# A nanobody against a clostridial PPC domain, swap by swap

The starting design was a nanobody (VHH) that sat across loops, strands and a helix of its target, a PPC domain-containing protein from Clostridia. Every structure and binding verdict here came from calculation, not experiment.

Target: MLKEYEVKNVYMGRLPYGADLIEELTEIVKEKKIKAGKVTVIGAVKQGVISFYDQEEQEYYDEIFDEKLEIANCTGNISLKDAKPMIHAHISFGNEKGEMFGGHLSSGTIIFAGEYIIEEFAGEPFKRGLDKVTGLTLWE

Starting nanobody: QVQLQESGGGLVQPGGSLRLSCAASGDILRFYLSGWYRQSPGKQRELVATILRSGKALHVYSVKGRFTISRENAKNAWYLQMNSLKPEDTGVYYCHALAVGEPESWGQGTQVTVSS

Computed backbone of the complex, before any changes:
Amino acid sequence: MLKEYEVKNVYMGRLPYGADLIEELTEIVKEKKIKAGKVTVIGAVKQGVISFYDQEEQEYYDEIFDEKLEIANCTGNISLKDAKPMIHAHISFGNEKGEMFGGHLSSGTIIFAGEYIIEEFAGEPFKRGLDKVTGLTLWE
Amino acid sequence: QVQLQESGGGLVQPGGSLRLSCAASGDILRFYLSGWYRQSPGKQRELVATILRSGKALHVYSVKGRFTISRENAKNAWYLQMNSLKPEDTGVYYCHALAVGEPESWGQGTQVTVSS
């Protein structure tokens, strides 16, 4: 399924020191009543947390990195789940040696300094539901 | 600035257990992180476990399956249950908290010694 959108508002801002990255972005999206869009973030974190989906067991598991990391890339989309805005994002970290790693962005990634862009789309948002084949919550 | 106070440290034999407690002077629901760090002799302070505001617990690999962090919101406290203790777990354990826009808060530390 493909949906066509036009860009509505574009928001740029700064994330507060000590905030949870995905939770703070989600609160901004809820406050602005954004139901479809794109999110990008760059910056640095005090602590990184990624999730990885085990396709055989159909479950996520988390990895925590208690270290200072650069946010080389964080990109996601905004859609609905149970009539509420949901951000689905992936993140790439870089360490002081320039090694890169990343995964699914989940709670626990704590901002040192972060700058975001949120592009709001005009049109009917995608809605997420359980996909029996993958076990993931996918656009219906 | 919230005040944090640890308790429950002590001397224990390898394979033994201890339960650390952190009491906070204020409402802990505002913390994005509520956790435990440790500092072993000659090493830097390192994360052991933390609880996110949502209640999700995170543990570093070296303690998974042996340590369990928990939180009691009504008591403004969180805990570290340490089982199957090893000499490598010896160190000063600090409770830690972080709220948005505030400096990190630390306790004074409690000594844990694992010795045969």
């Amino acid at each position: 399924m493909l949906k066509e959108y036009e860009v509505k508002n574009v928001y740029m801002g700064r994330l507060p020191y000590g905030a949870d990255l995905i939770e703070e972005l989600t609160e901004i999206v809820k406050e602005k009543k954004i139901k479809a869009g794109k999110v990008t973030v760059i910056g640095a974190v005090k602590q990184g947390v990624i999730s990885f989906y085990d396709q055989e067991e159909q479950e996520y598991y988390d990895e925590i990195f208690d270290e200072k990391l650069e946010i080389a890339n964080c990109t996601g989309n905004i859609s609905l789940k149970d009539a509420k805005p949901m951000i689905h994002a992936h993140i790439s970290f870089g360490n002081e040696k320039g090694e890169m790693f990343g995964g699914h962005l989940s709670s626990g990634t704590i901002i040192f300094a972060g700058e975001y862009i949120i592009e709001e789309f005009a049109g009917e948002p995608f809605k997420r539901g359980l996909d029996k084949v993958t076990g993931l919550t996918l656009w219906e | 600035q919230v005040q944090l106070q640890e308790s429950g440290g002590g001397l224990v034999q390898p394979g033994g257990s201890l339960r650390l407690s952190c009491a906070a002077s204020g409402d802990i629901l505002r913390f994005y992180l509520s956790g435990w760090y440790r500092q072993s002799p000659g090493k830097q302070r390192e994360l052991v476990a933390t609880i996110l505001r949502s209640g999700k617990a995170l543990h570093v690999y070296s303690v998974k399956g042996r340590f369990t962090i928990s939180r009691e919101n009504a008591k403004n406290a969180w805990y570290l249950q340490m089982n199957s203790l090893k000499p490598e777990d010896t160190g000063v354990y600090y409770c830690h908290a972080l709220a948005v826009g505030e400096p990190e808060s630390w306790g004074q530390g409690t000594q844990v010694t694992v010795s045969s």

Numbering runs sequentially along each chain rather than by an antibody scheme, and every swap was in the binder.

In the binder's CDR1 loop, Y32 lay against target A19, D20 and I110 and hydrogen-bonded to target E24, while L33 also met I110. In CDR2, L52 covered target S107 and G108, L58 touched target I64, and R53 and K56 formed salt bridges with target E23 and D62, respectively. Framework residues Y37 and L47 met the target's I64/D66 patch.

In CDR3, L98 rested on target G18 and K46, and V100 on target P16 and A19. Binder G101 shared a backbone hydrogen bond with target Y17, and binder E104 paired with the charge of target K46.

## CDR3, CDR1 and the target loop around Y17

A57->L + G101->N improved predicted binding. N101 kept the backbone pairing with target Y17 and added a side-chain hydrogen bond to that residue's backbone, which glycine cannot do. Position 57 made no steady contact before or after, so asparagine was the likelier contributor. Although binder Y32 lost target I110 and binder L47 lost target I64, this variant became the working design.

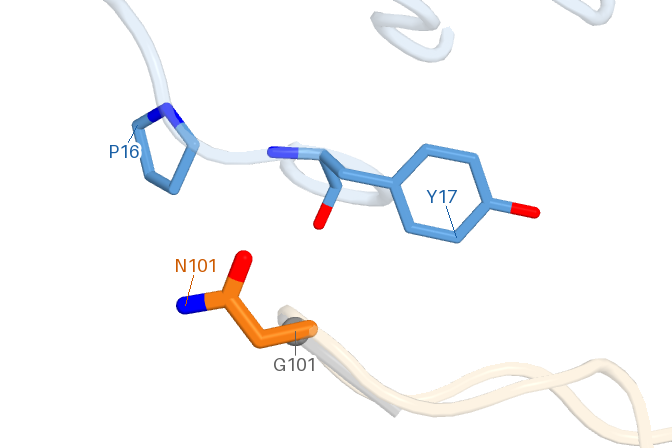
G101->N beside target P16 and Y17, with the old side chain in gray, the new one in orange and target residues in blue. In every panel, a dashed line is a polar contact in that particular model; a bond that most other predictions lack is treated as absent in the text.

Y32->W + L98->A was disfavored by the calculation. Tryptophan kept target A19 and D20 and reached E23, but the short alanine gave up leucine's contacts with target G18 and K46. Binder N101 also lost its added hydrogen bond. The missing CDR3 contacts were a plausible cause, though tryptophan may have shared the blame.

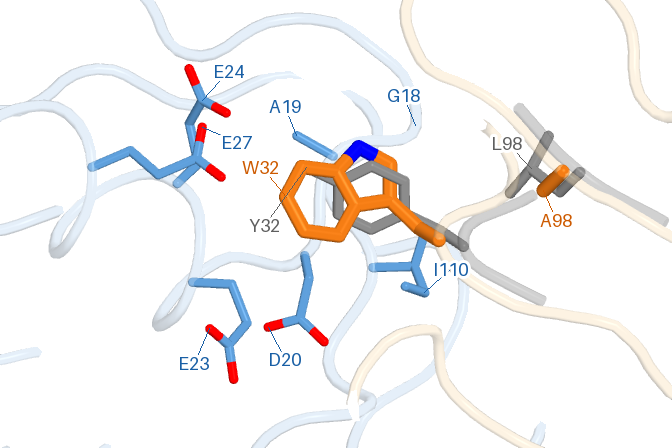
Y32->W + L98->A with target G18, A19, D20 and E23.

L29->S + L57->K left predicted binding essentially unchanged. Neither position held a steady target contact with either side chain, which probably explained why polar replacements were tolerated. The working design kept both leucines.

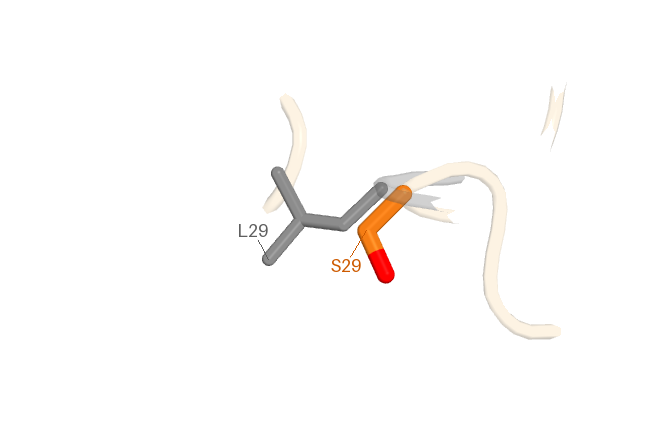
L29->S, with no target residue near enough to draw.

Y32->W + L33->I was predicted to be harmful. Isoleucine met target I110 just as leucine had, and tryptophan again added target E23, so the contacts did not explain the decline. Tryptophan's presence in both disfavored pairs hinted that extra bulk suited position 32 poorly.

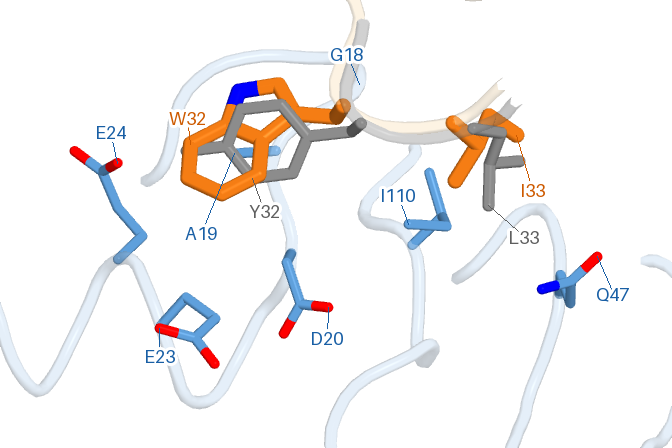
Y32->W + L33->I with target A19, D20, E23 and I110.

## The salt bridges and the CDR2 leucines

With K56->Q + L58->Y, predicted binding was sharply reduced. In the working design, K56 paired with target D62 and hydrogen-bonded to target S106, while L58 lay against target I64. The variant had no reliable docked arrangement, so its contacts were unknown. Either losing the positive charge or crowding a hydrophobic contact with a ring could have been responsible.

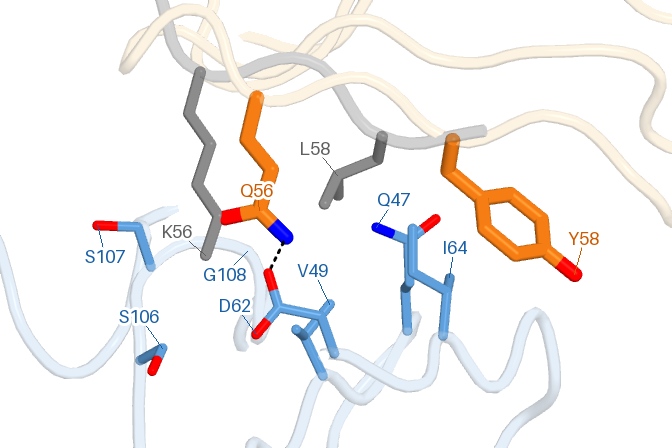
K56->Q + L58->Y with target V49, D62, I64 and S106.

The calculation strongly disfavored N101->I + E104->Y and could not place it on the target with confidence. Isoleucine lacks the amide that had bonded to the backbone of target Y17, and tyrosine lacks the negative charge that had matched target K46. Either loss may have mattered.

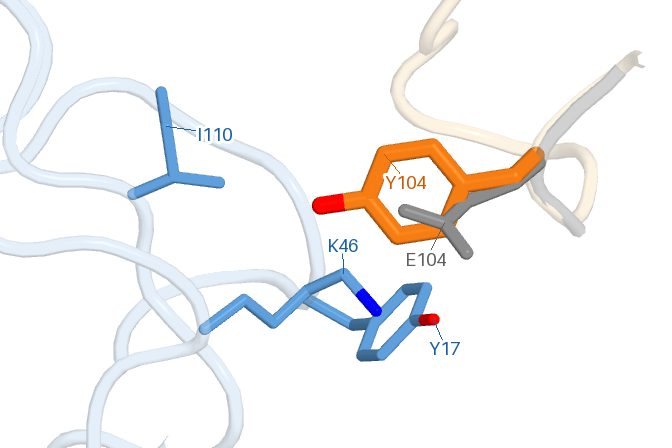
E104->Y, laid onto the earlier design's pose, with target Y17, K46 and I110.

K56->V + V100->D was predicted to be very harmful. V56 touched target S107 but surrendered the bonds to target D62 and S106. D100 no longer held target P16 and A19, nonpolar residues that offer a carboxylate little in exchange for shedding water.

Contacts shifted elsewhere too. Binder Y32 traded target D20 for G18, and binder L52 and L58 lost target G108 and I64, respectively. New links from binder S54 to target E23 and binder L98 to target Y17 apparently did not compensate.

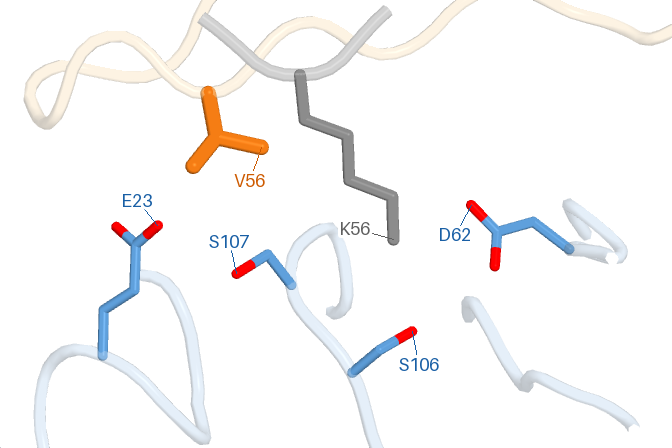
K56->V with target E23, D62, S106 and S107.

L52->F + L58->V greatly reduced predicted binding and left no dependable model of the complex. The original leucines had covered target S107, G108 and I64. A rigid ring may have fitted poorly against the target loop, or the shorter valine may have fallen short of I64.

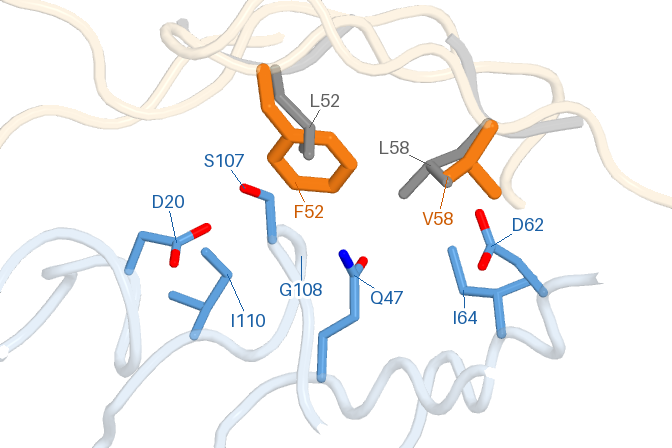
L52->F + L58->V with target I64, S107 and G108.

K56->H + E104->Q was heavily disfavored, and its placement was uncertain as well. Both replacements can form hydrogen bonds, but histidine is mostly neutral and glutamine is uncharged. This suggested that polarity alone could not replace at least one of the salt bridges to target D62 and K46.

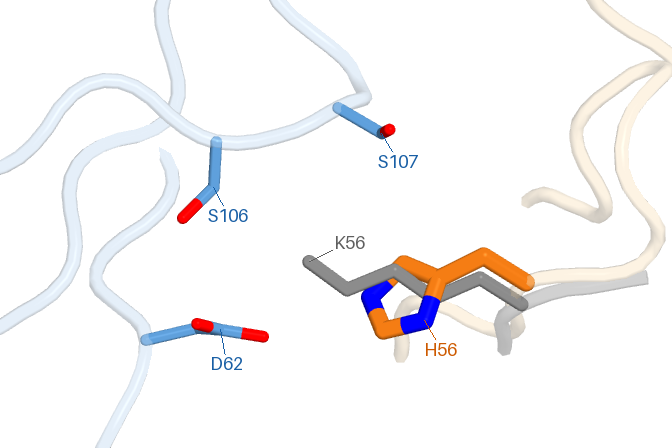
K56->H with target D62, S106 and S107.

For L52->N + L58->V, predicted binding fell steeply. No trustworthy pose showed what became of the contacts with target S107, G108 and I64. Valine at 58 had now fared badly alongside both an aromatic and a polar residue at 52, making it a suspect without clearing either partner.

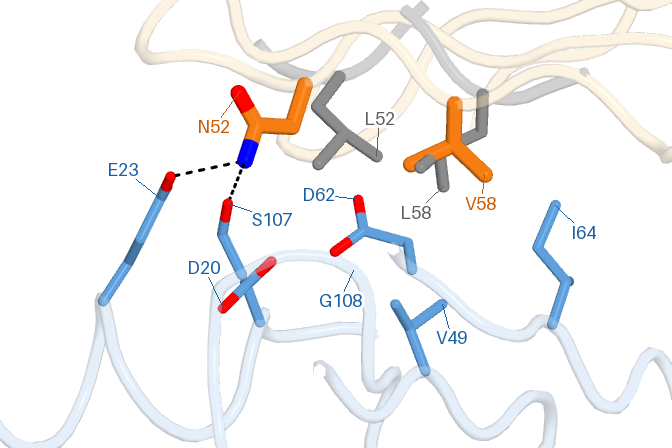
L52->N + L58->V with target V49, I64, S107 and G108.

## The target surface around A19 and I110

L33->F + V100->I was predicted to be helpful. Phenylalanine kept target I110 and extended to D20 and G108. Isoleucine offered a slightly larger hydrocarbon to the same nonpolar pair, target P16 and A19. Fuller packing at either site may have outweighed binder Y37's lost hydrogen bond and contact with target D66. Both swaps entered the working design.

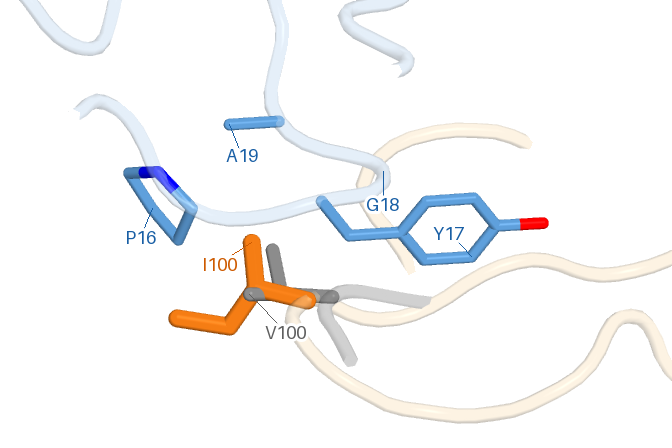
V100->I with target P16, Y17, G18 and A19.

F33->H + A99->S was strongly disfavored by the calculation. Histidine retained target G108 and I110 but lost D20. Serine only grazed target Y17 and G18, much as alanine had grazed Y17, and binder L58 lost target I64. These modest changes did not readily account for so large a drop.

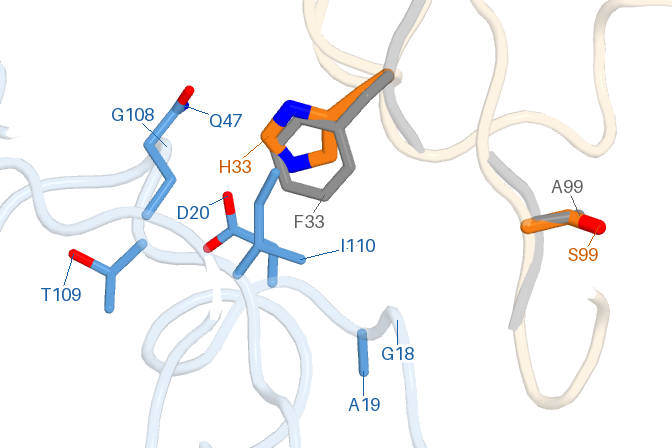
F33->H + A99->S with target G18, D20, G108 and I110.

Y32->T + F33->T was favored by the calculation. In the working design, Y32 had hydrogen-bonded to target E24. T32 instead bonded to the backbone of target G18 and nestled against G18, A19 and D20. T33 kept only target I110, while binder R53 regained its salt bridge with target E23.

The smaller side chains may have let CDR1 fit the target loop better, and a ring at 33 was evidently dispensable in this pairing. Both threonines were carried forward.

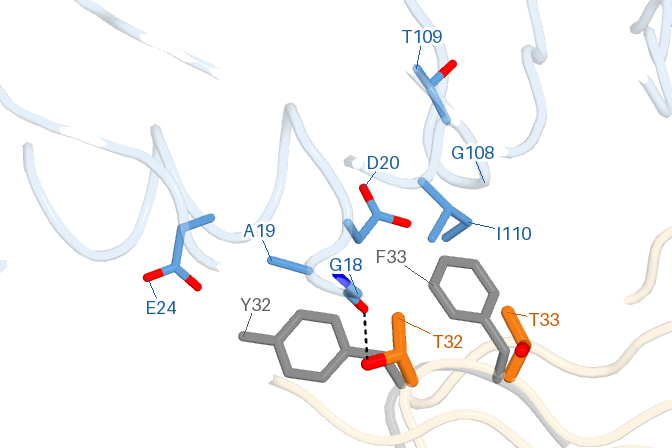
Y32->T + F33->T with target G18, A19, D20, E24 and I110.

## The framework edge and neighboring loops

T33->I + T50->I was predicted to be harmless but brought no clear gain. I33 met target I110 as threonine had, and I50 merely brushed target Q47 from a position that had lacked steady contact. Binder Y37 recovered target D66, while binder L47 regained target I64 and lost a backbone hydrogen bond to D66. These exchanges may have balanced out, and neither swap was kept.

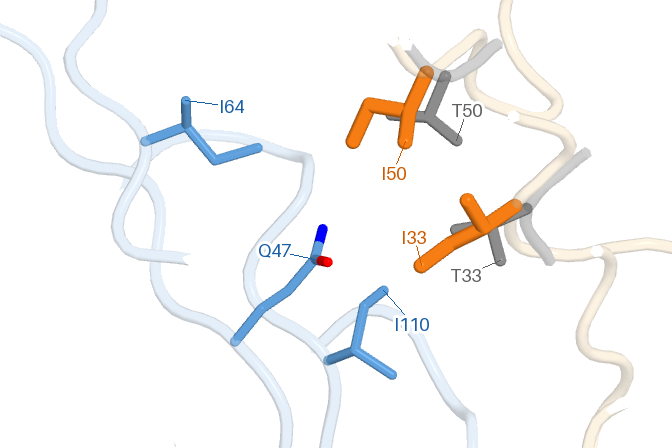
T33->I + T50->I with target Q47, I64 and I110.

L52->F + N101->G reduced predicted binding. Phenylalanine held target G108 but lost S107, and glycine kept only the backbone pairing with target Y17. Binder T32 lost its packing against target G18 and D20, and the framework contacts shifted as in the previous variant. The result fitted a useful role for the N101 side chain, though the ring at 52 could also have been responsible.

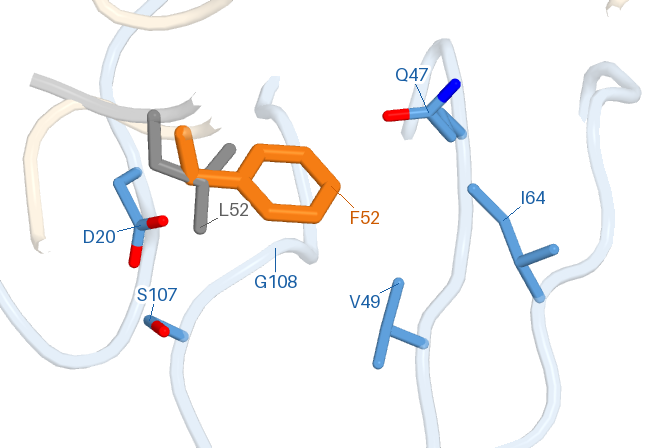
L52->F with target D20, V49, I64, S107 and G108.

## The whole interface

The best design came from the Y32->T + F33->T variant, and its predicted binding was greatly improved over the start. Relative to the starting nanobody, it carried Y32->T + L33->T + A57->L + V100->I + G101->N.

Final nanobody: QVQLQESGGGLVQPGGSLRLSCAASGDILRFTTSGWYRQSPGKQRELVATILRSGKLLHVYSVKGRFTISRENAKNAWYLQMNSLKPEDTGVYYCHALAINEPESWGQGTQVTVSS

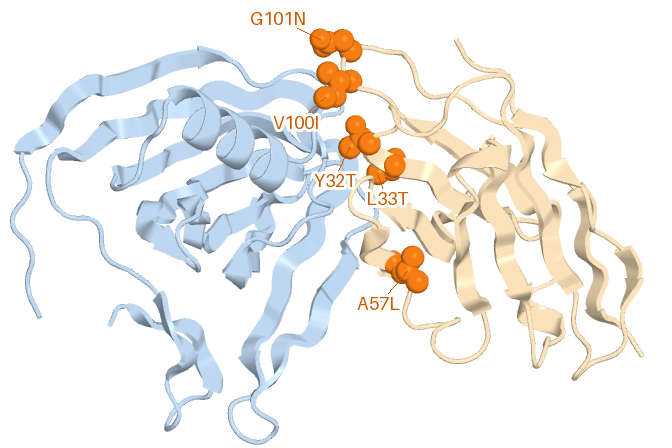
The final complex, with the target in pale blue, the binder in pale orange and side chains that differ from the start as orange spheres.

Because swaps always came in pairs, preferences at single positions remain inferences. Along the target loop from P16 to D20, the predictions favored compact polar side chains that bonded to its backbone, binder T32 and N101, alongside the aliphatic L98 and I100. At binder position 33, threonine or isoleucine sufficed to meet target I110 once T32 was present.

Elsewhere, the predictions favored keeping binder K56 and E104 charged opposite target D62 and K46. Binder R53 paired with target E23 but was never varied. They also favored leucines at binder 52, against target S107 and G108, and at 58, against target V49 and I64. Binder positions 29 and 57 appeared permissive.

The binder changes to avoid, judging by the disfavored pairs, were neutralizing K56 or E104, replacing the interface leucines, removing the amide at 101, and placing tryptophan at 32, histidine at 33 together with serine at 99, or an acid at 100.